User: The target is a DUF1652 domain-containing protein from an unclassified Pseudomonas: MLSHQDLQHLMEREFLPLRCQTTFDTEGAMTVRVTHPKTDEVVFVSSAIATQTLISSRDLLKLVGELRQSFAAARQGKAANGPVLGR

The starting design is a 75-residue minibinder: PSPEERFYRALVEKAGLSERDARVFLRHFKRQARRSPPAARQALKGVKEFFLKPEDIPEFLRIAEELIDEIRREQ

Backbone model:
């Protein structure tokens, strides 16, 4: 099982050059907040991510791909509004 | 100038990264290119979508492919 610190480090690296901030709630669920480093625009926020299944870096890379695909689809279909929680 | 130098310059001048952020990204990109060309191309998606004007994308990708080839030859 990846530690919260490992998750934070790997997530930050995988979203470069965007800025990625991770936080964890008391139940261990992860929130990922991705912003543009120059404009501070929020690109997306994804919350309530279960971390129990993130055993290896391969699991994390799969999650990153899913997050990227999710917000890409949302931007394409929702250019005016965006589906990101906490918008 | 080498493919690496041209890639770095494009990150700063076209993508608008600070010199520090460009160095951090370059290191990450090279790590992905050593793993595989598809991994390197995956790493470019954020740059293409959020940092580059559409007209700059073709030249940037050409430079990136030259750098991938250079990195793959050296290992």
């Amino acid at each position: 099982m990846l530690s919260h610190q490992d998750l934070q480090h790997l997530m930050e690296r995988e979203f470069l050059p965007l800025r990625c901030q991770t936080t964890f709630d008391t139940e261990g669920a992860m929130t990922v907040r991705v912003t543009h480093p120059k404009t501070d625009e929020v690109v997306f926020v994804s919350s309530a991510i279960a971390t129990q299944t993130l055993i290896s870096s391969r699991d994390l890379l799969k999650l990153v791909g899913e997050l990227r695909q999710s917000f890409a689809a949302a931007r394409q279909g929702k250019a005016a509004n965006g589906p990101v929680l906490g918008r | 100038p080498s493919p690496e130098e041209r890639f770095y310059r494009a990150l700063v001048e076209k993508a608008g990264l600070s010199e520090r952020d460009a160095r951090v990204f370059l290191r990450h990109f090279k790590r992905q290119a050593r793993r595989s060309p598809p991994a390197a191309r995956q790493a470019l998606k954020g740059v293409k979508e959020f940092f580059l004007k559409p007209e700059d994308i073709p030249e940037f990708l050409r430079i990136a492919e030259e750098l991938i080839d250079e990195i793959r030859r050296e290992q």

How does it sit?

Expert: All structures and binding effects here are computed, not measured. On the binder's helix 2, V24, F25 and H28 lie against target loop residue L16, with H28 and R31 beside target R13. Binder L17, F25 and V47 meet target P17. On helix 3, E49 forms a salt bridge with target R75. Binder F50 packs against target L18, V43, F71 and R75, and F51 against target P17, L18, H36 and P37.

User: How does the first trial, G16F with H28Y, change binding?

Expert: It is predicted to erode binding severely. Loop residue G16 only grazes target K38, while H28 rests on target R13 and L16. Both replacements add bulk, but the variant cannot be placed reliably, so the cause is unclear.

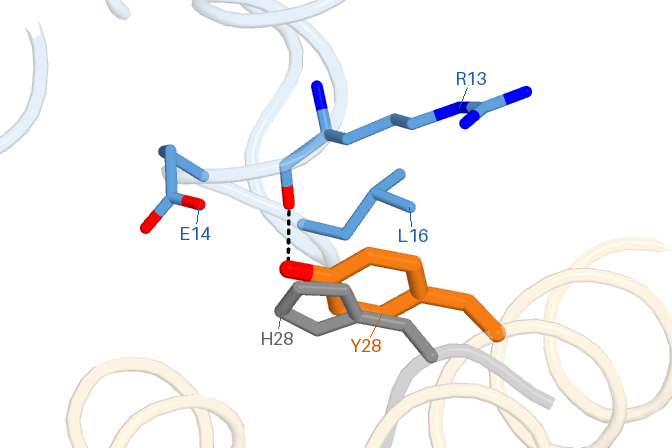
H28Y near target R13, E14 and L16, with the old side chain gray, the new one orange and target residues blue. Only one of the repeated predictions is pictured each time, with dashes for its possible hydrogen bonds; the text goes by what most predictions agree on, which may be fewer bonds.

User: Do Q42M, A43M, E49A and F50M favour binding?

Expert: They strongly disfavour it in the prediction, leaving no dependable pose. Helix 3 gives up the charge that pairs with target R75 and the ring against target F71, though no single substitution can be blamed.

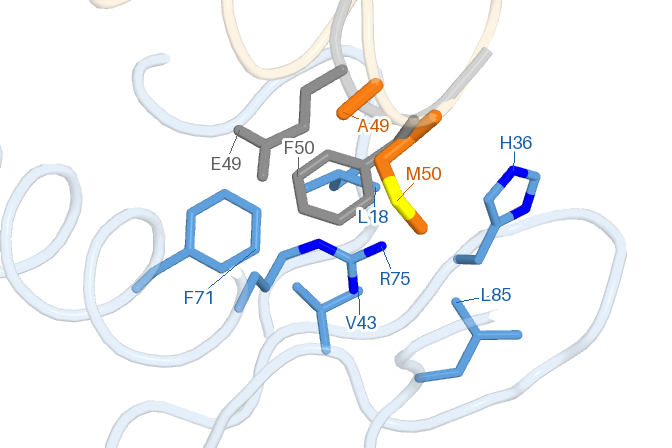
F50M and E49A near target L18, H36, F71 and R75.

User: How does V24L, F25Q, R35W and V47W compare with the parent sequence?

Expert: It probably underperforms by far, and its placement is uncertain. Glutamine may suit the nonpolar target L16 and P17 poorly, and tryptophan may be too large where binder V47 meets that proline.

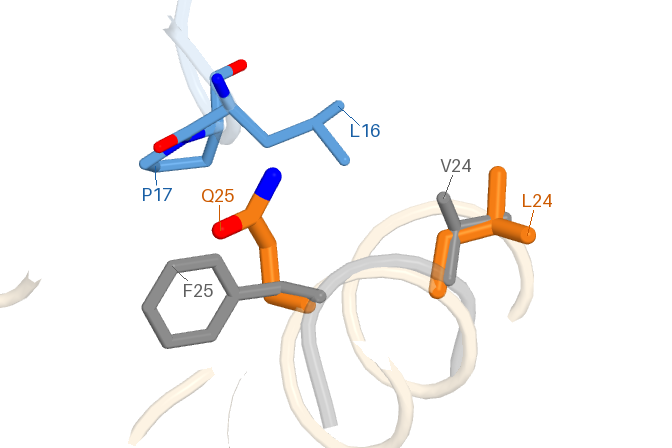
F25Q and V24L near target L16 and P17, with the variant laid onto the earlier design's pose.

User: What's the likely effect of D21Y and R31P?

Expert: Likely a large loss in binding, again without a reliable pose. Binder D21 has no steady contact to lose. R31P removes a like charge beside target R13, but proline may disrupt helix 2.

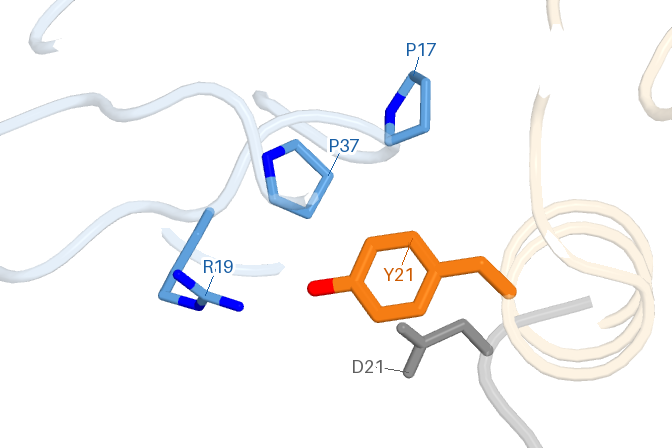
D21Y near target P17, R19 and P37.

User: Might the K45S and G46F variant bind more poorly?

Expert: No; it should bind better. Both original helix 3 residues only brush target R68. Now S45 hydrogen-bonds to it, and F46 packs against target F15, L18, R68 and F71. The ring plausibly fills a hydrophobic patch that glycine leaves bare, while serine removes a positive charge near the arginine. Binder D21 also gains a salt bridge with target R19. This becomes the parent sequence.

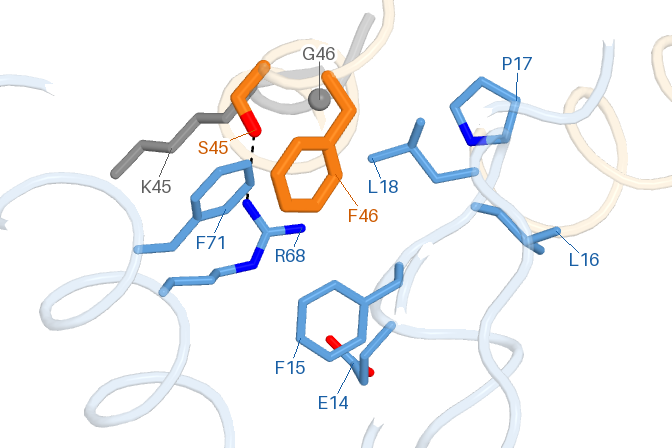
G46F and K45S near target F15, L18, R68 and F71.

User: What do D21H and F25K do to binding?

Expert: They are expected to erode it sharply. Binder H21 rests on target L16 instead of pairing with R19. K25 hydrogen-bonds to the target L16 backbone, but loses the ring's packing and brings positive charge near target R68. Binder H28 also loses its hold on target R13 and L16.

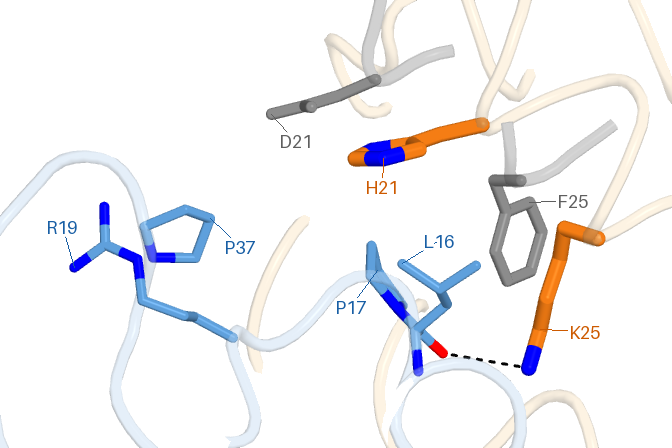
F25K and D21H near target L16, P17 and R19.

User: Is binding favoured by L17F and F25M?

Expert: It is predicted to be disfavoured. Binder F17 still meets target P17, and M25 still covers target L16 and P17. The D21 bridge to target R19 disappears, but the contacts otherwise explain little.

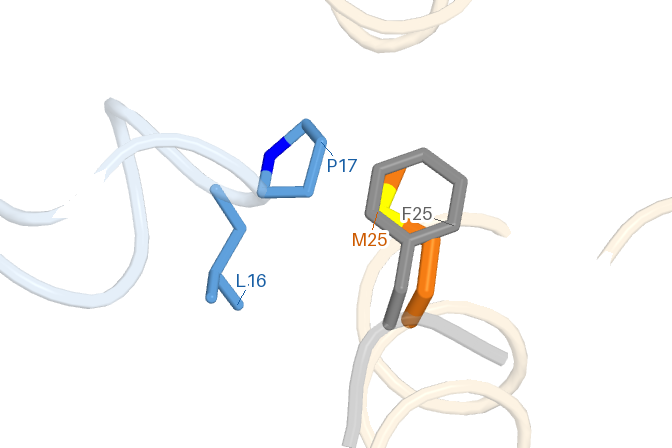
F25M near target L16 and P17.

User: How does F25Y, K30R, F46L and P54G measure up?

Expert: It probably matches the parent sequence, which stays. Binder Y25 keeps the same packing, and L46 retains target F15, L18 and R68 while losing F71. Binder positions 30 and 54 make no steady contact. The bridge to target R19 goes here too, so losing it need not be costly.

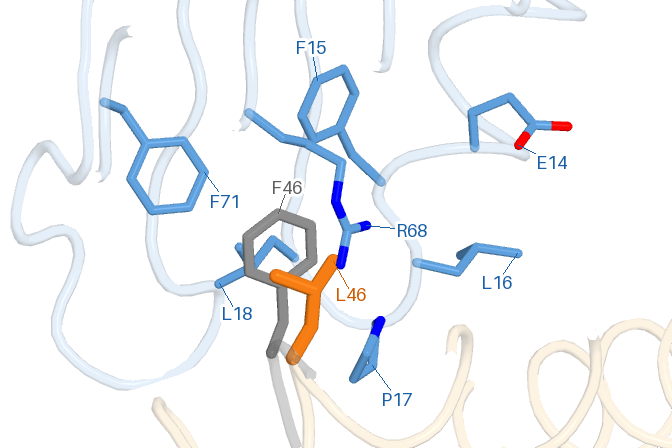
F46L near target F15, L18, R68 and F71.

User: What would F50D and F51W likely do?

Expert: A large loss in binding is likely, with no trustworthy pose. Aspartate puts a charge where the binder covers target L18 and F71, which is probably costly, and tryptophan may crowd target P17 and H36.

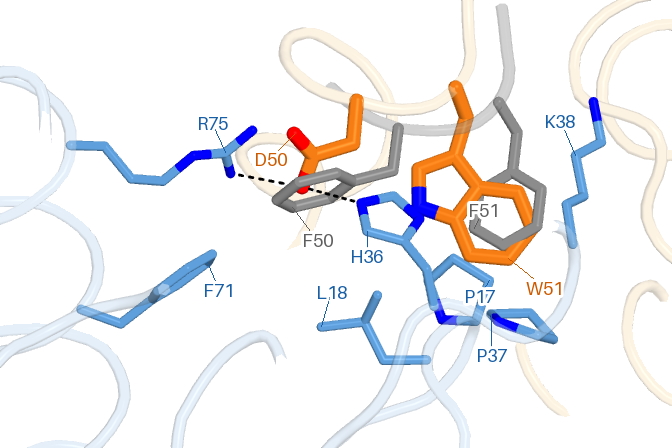
F51W and F50D near target P17, L18, H36 and F71.

User: Would F46M with F50L be expected to bind more poorly?

Expert: Yes, poorer binding is expected. Binder M46 keeps target L18 and F71 but loses F15 and R68, while L50 keeps target L18 and V43 but loses F71 and R75. Thinner coverage may be responsible, and the bridge to target R19 is also gone.

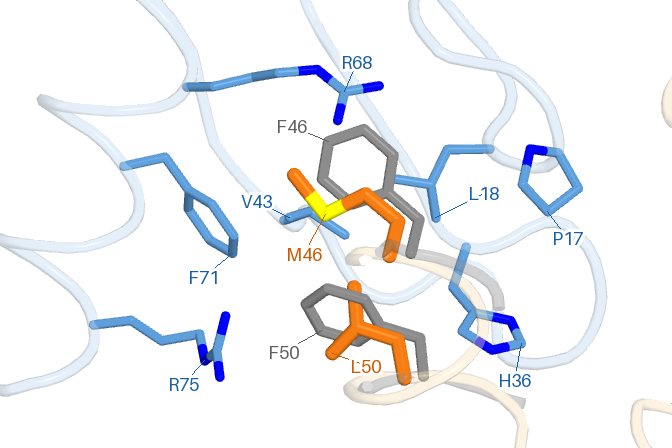
F46M and F50L near target L18, V43, R68 and F71.

User: How do V24L and Q42D change binding?

Expert: They leave predicted binding about as is, and neither is kept. Binder L24 only skims target L16, where valine packs against it. D42 forms a backbone hydrogen bond with target R68, as binder G16 now does with target K38, so gains and losses may cancel.

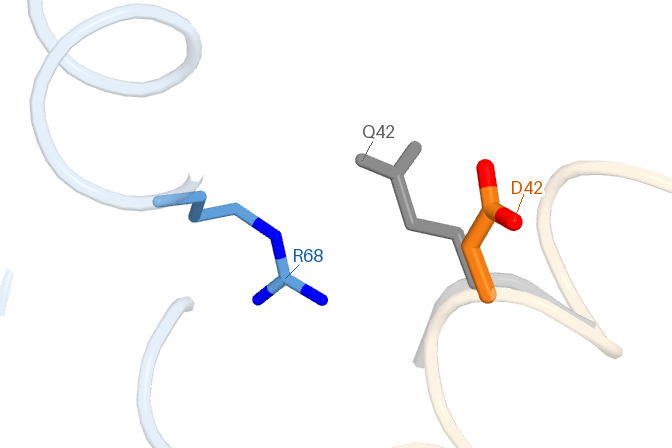
Q42D near target R68.

User: Do L17E and F51Y favour binding?

Expert: They disfavour it in the model. Binder Y51 hydrogen-bonds to the target P17 backbone but loses P37, and charged E17 hardly reaches the proline that leucine covers. The new bond apparently does not offset the lost packing and the missing bridge to target R19.

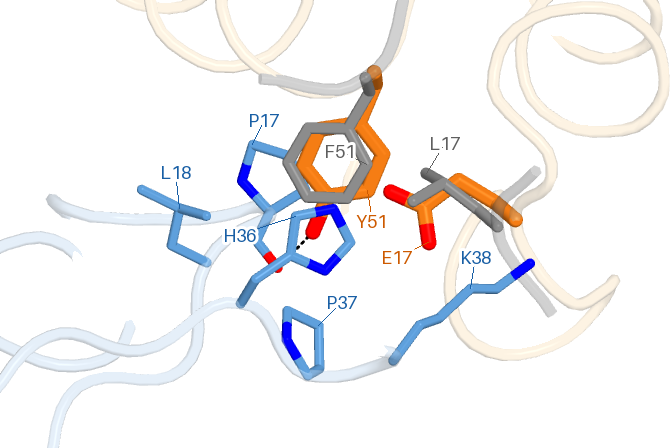
F51Y and L17E near target P17, H36, P37 and K38.

User: How does Q32E with F50V compare?

Expert: It probably outperforms the parent sequence, and replaces it. Binder position 32 makes no steady contact either way. V50 keeps target L18 and F71 but gives up V43, H36 and R75. Binder E49 trades its salt bridge with target R75 for a backbone hydrogen bond, Q42 packs on target R68, and G16 bonds to target K38. The smaller side chain may let helix 3 settle differently, though its effect is not isolated.

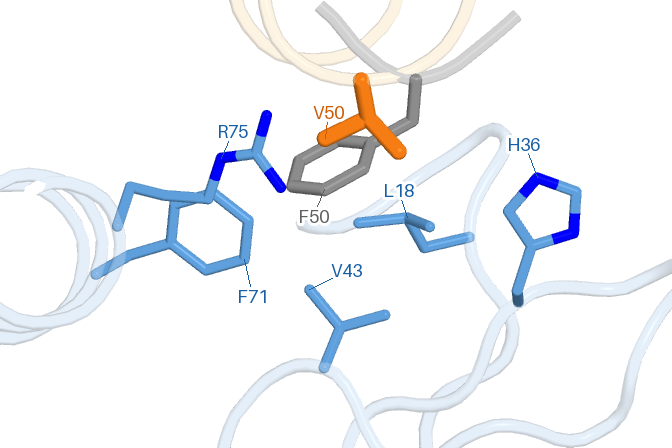
F50V near target L18, V43, F71 and R75.

User: What's the likely effect of V50A and F51Y?

Expert: Likely a large loss in binding. Binder A50 loses target F71 and scarcely reaches L18, suggesting that alanine is too small. Y51 again exchanges packing on target P37 for a hydrogen bond to the P17 backbone.

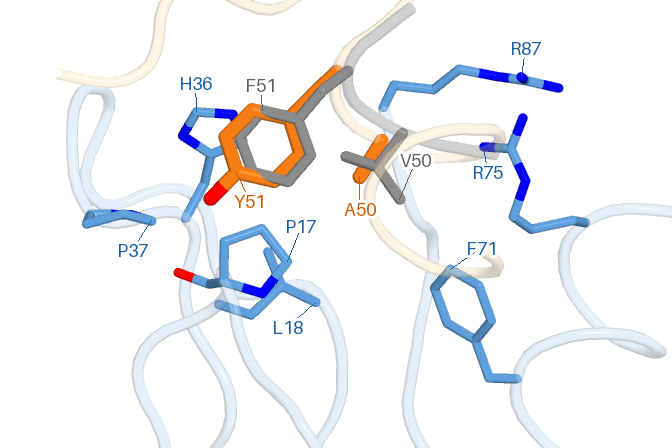
F51Y and V50A near target P17, L18, P37 and F71.

User: Might E49R and V50I weaken binding?

Expert: Yes, much poorer binding is expected. Binder R49 loses the backbone hydrogen bond to target R75 and probably repels that arginine. I50 touches target F71 and R75 but leaves L18.

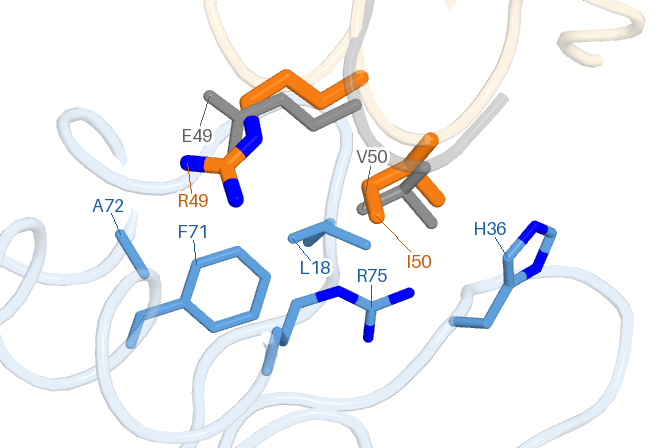
V50I and E49R near target L18, F71 and R75.

User: How do D21W and F46S affect binding?

Expert: They greatly erode predicted binding. Binder W21 lies on target L16 and P17 instead of pairing with R19. S46 keeps target L18 and hydrogen-bonds to R68, but leaves F15 and F71 uncovered, which plausibly costs more than the bond returns.

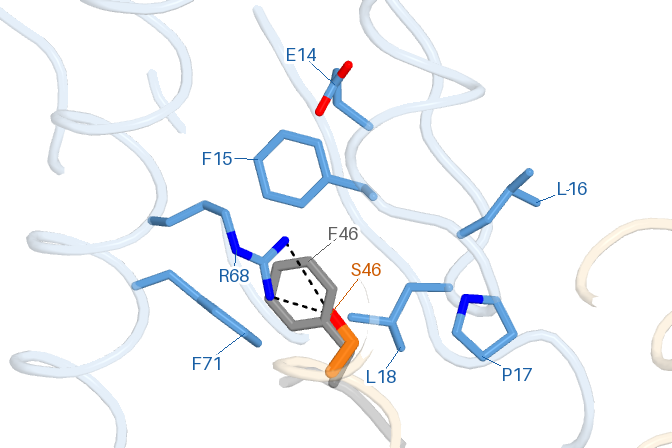
F46S near target F15, L18, R68 and F71.

User: Do P1S, A10I, K48I and E49Q favour binding?

Expert: They are predicted to favour it, and all are carried forward. Only binder position 49 makes steady contact: glutamine keeps the backbone hydrogen bond to target R75 and adds packing on F71. A neutral side chain may sit more easily against that ring, but the other substitutions could help through the binder's fold.

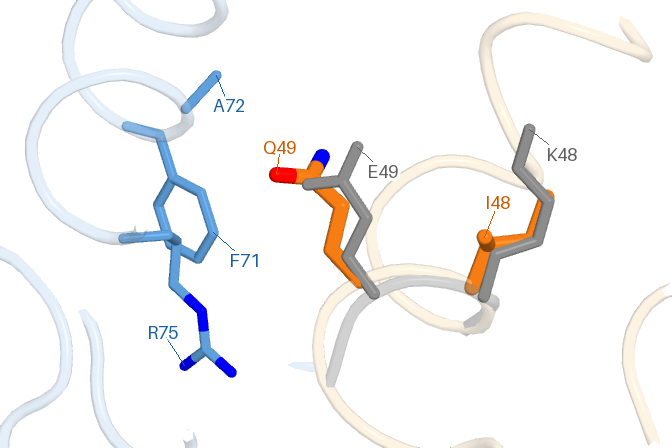
E49Q and K48I near target F71, A72 and R75.

User: How does D21N with V50I compare with the parent sequence?

Expert: It probably underperforms. Neutral N21 loses the salt bridge with target R19 and only grazes P37. Binder I50 adds contact with target R75, yet Q49 comes away from target F71, so the extra bulk may displace its neighbour.

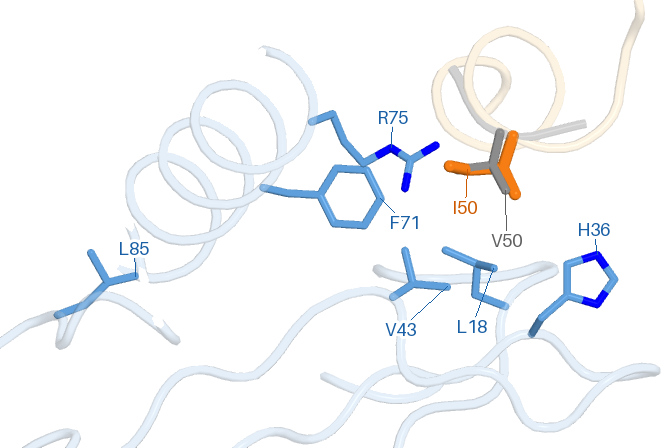
V50I near target L18, F71 and R75.

User: Which design is best overall?

Expert: The one carrying P1S, A10I, Q32E, K45S, G46F, K48I, E49Q and F50V. It is predicted to bind far better than the start, with a confidently modelled interface: SSPEERFYRILVEKAGLSERDARVFLRHFKREARRSPPAARQALSFVIQVFLKPEDIPEFLRIAEELIDEIRREQ

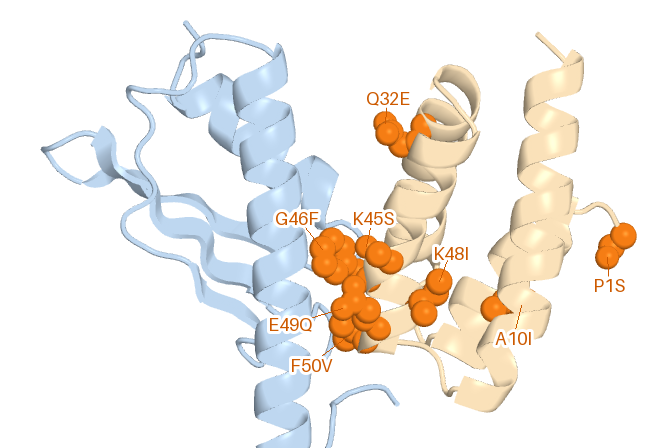
The whole final complex, with the target pale blue, the binder pale orange and side chains that differ from the start as orange spheres.

User: What does this target want from a binder?

Expert: The predictions favour hydrophobic coverage of the target's L16, P17 and L18 loop and nearby F15 and F71. On the binder, that means phenylalanine at 46 (leucine seems tolerated), compact valine at 50, phenylalanine at 51 and an aromatic ring at 25, supported by L17, V24, H28 and V47. Around this core they favour polar partners for the target's arginines: D21 for R19, Q42 and S45 for R68, and Q49 for R75.

They disfavour positive charge at binder 25 or 49, polar or very small residues at 46 and 50, isoleucine at 50, and proline within helix 2. Every trial changes several residues at once, so these preferences remain inferences.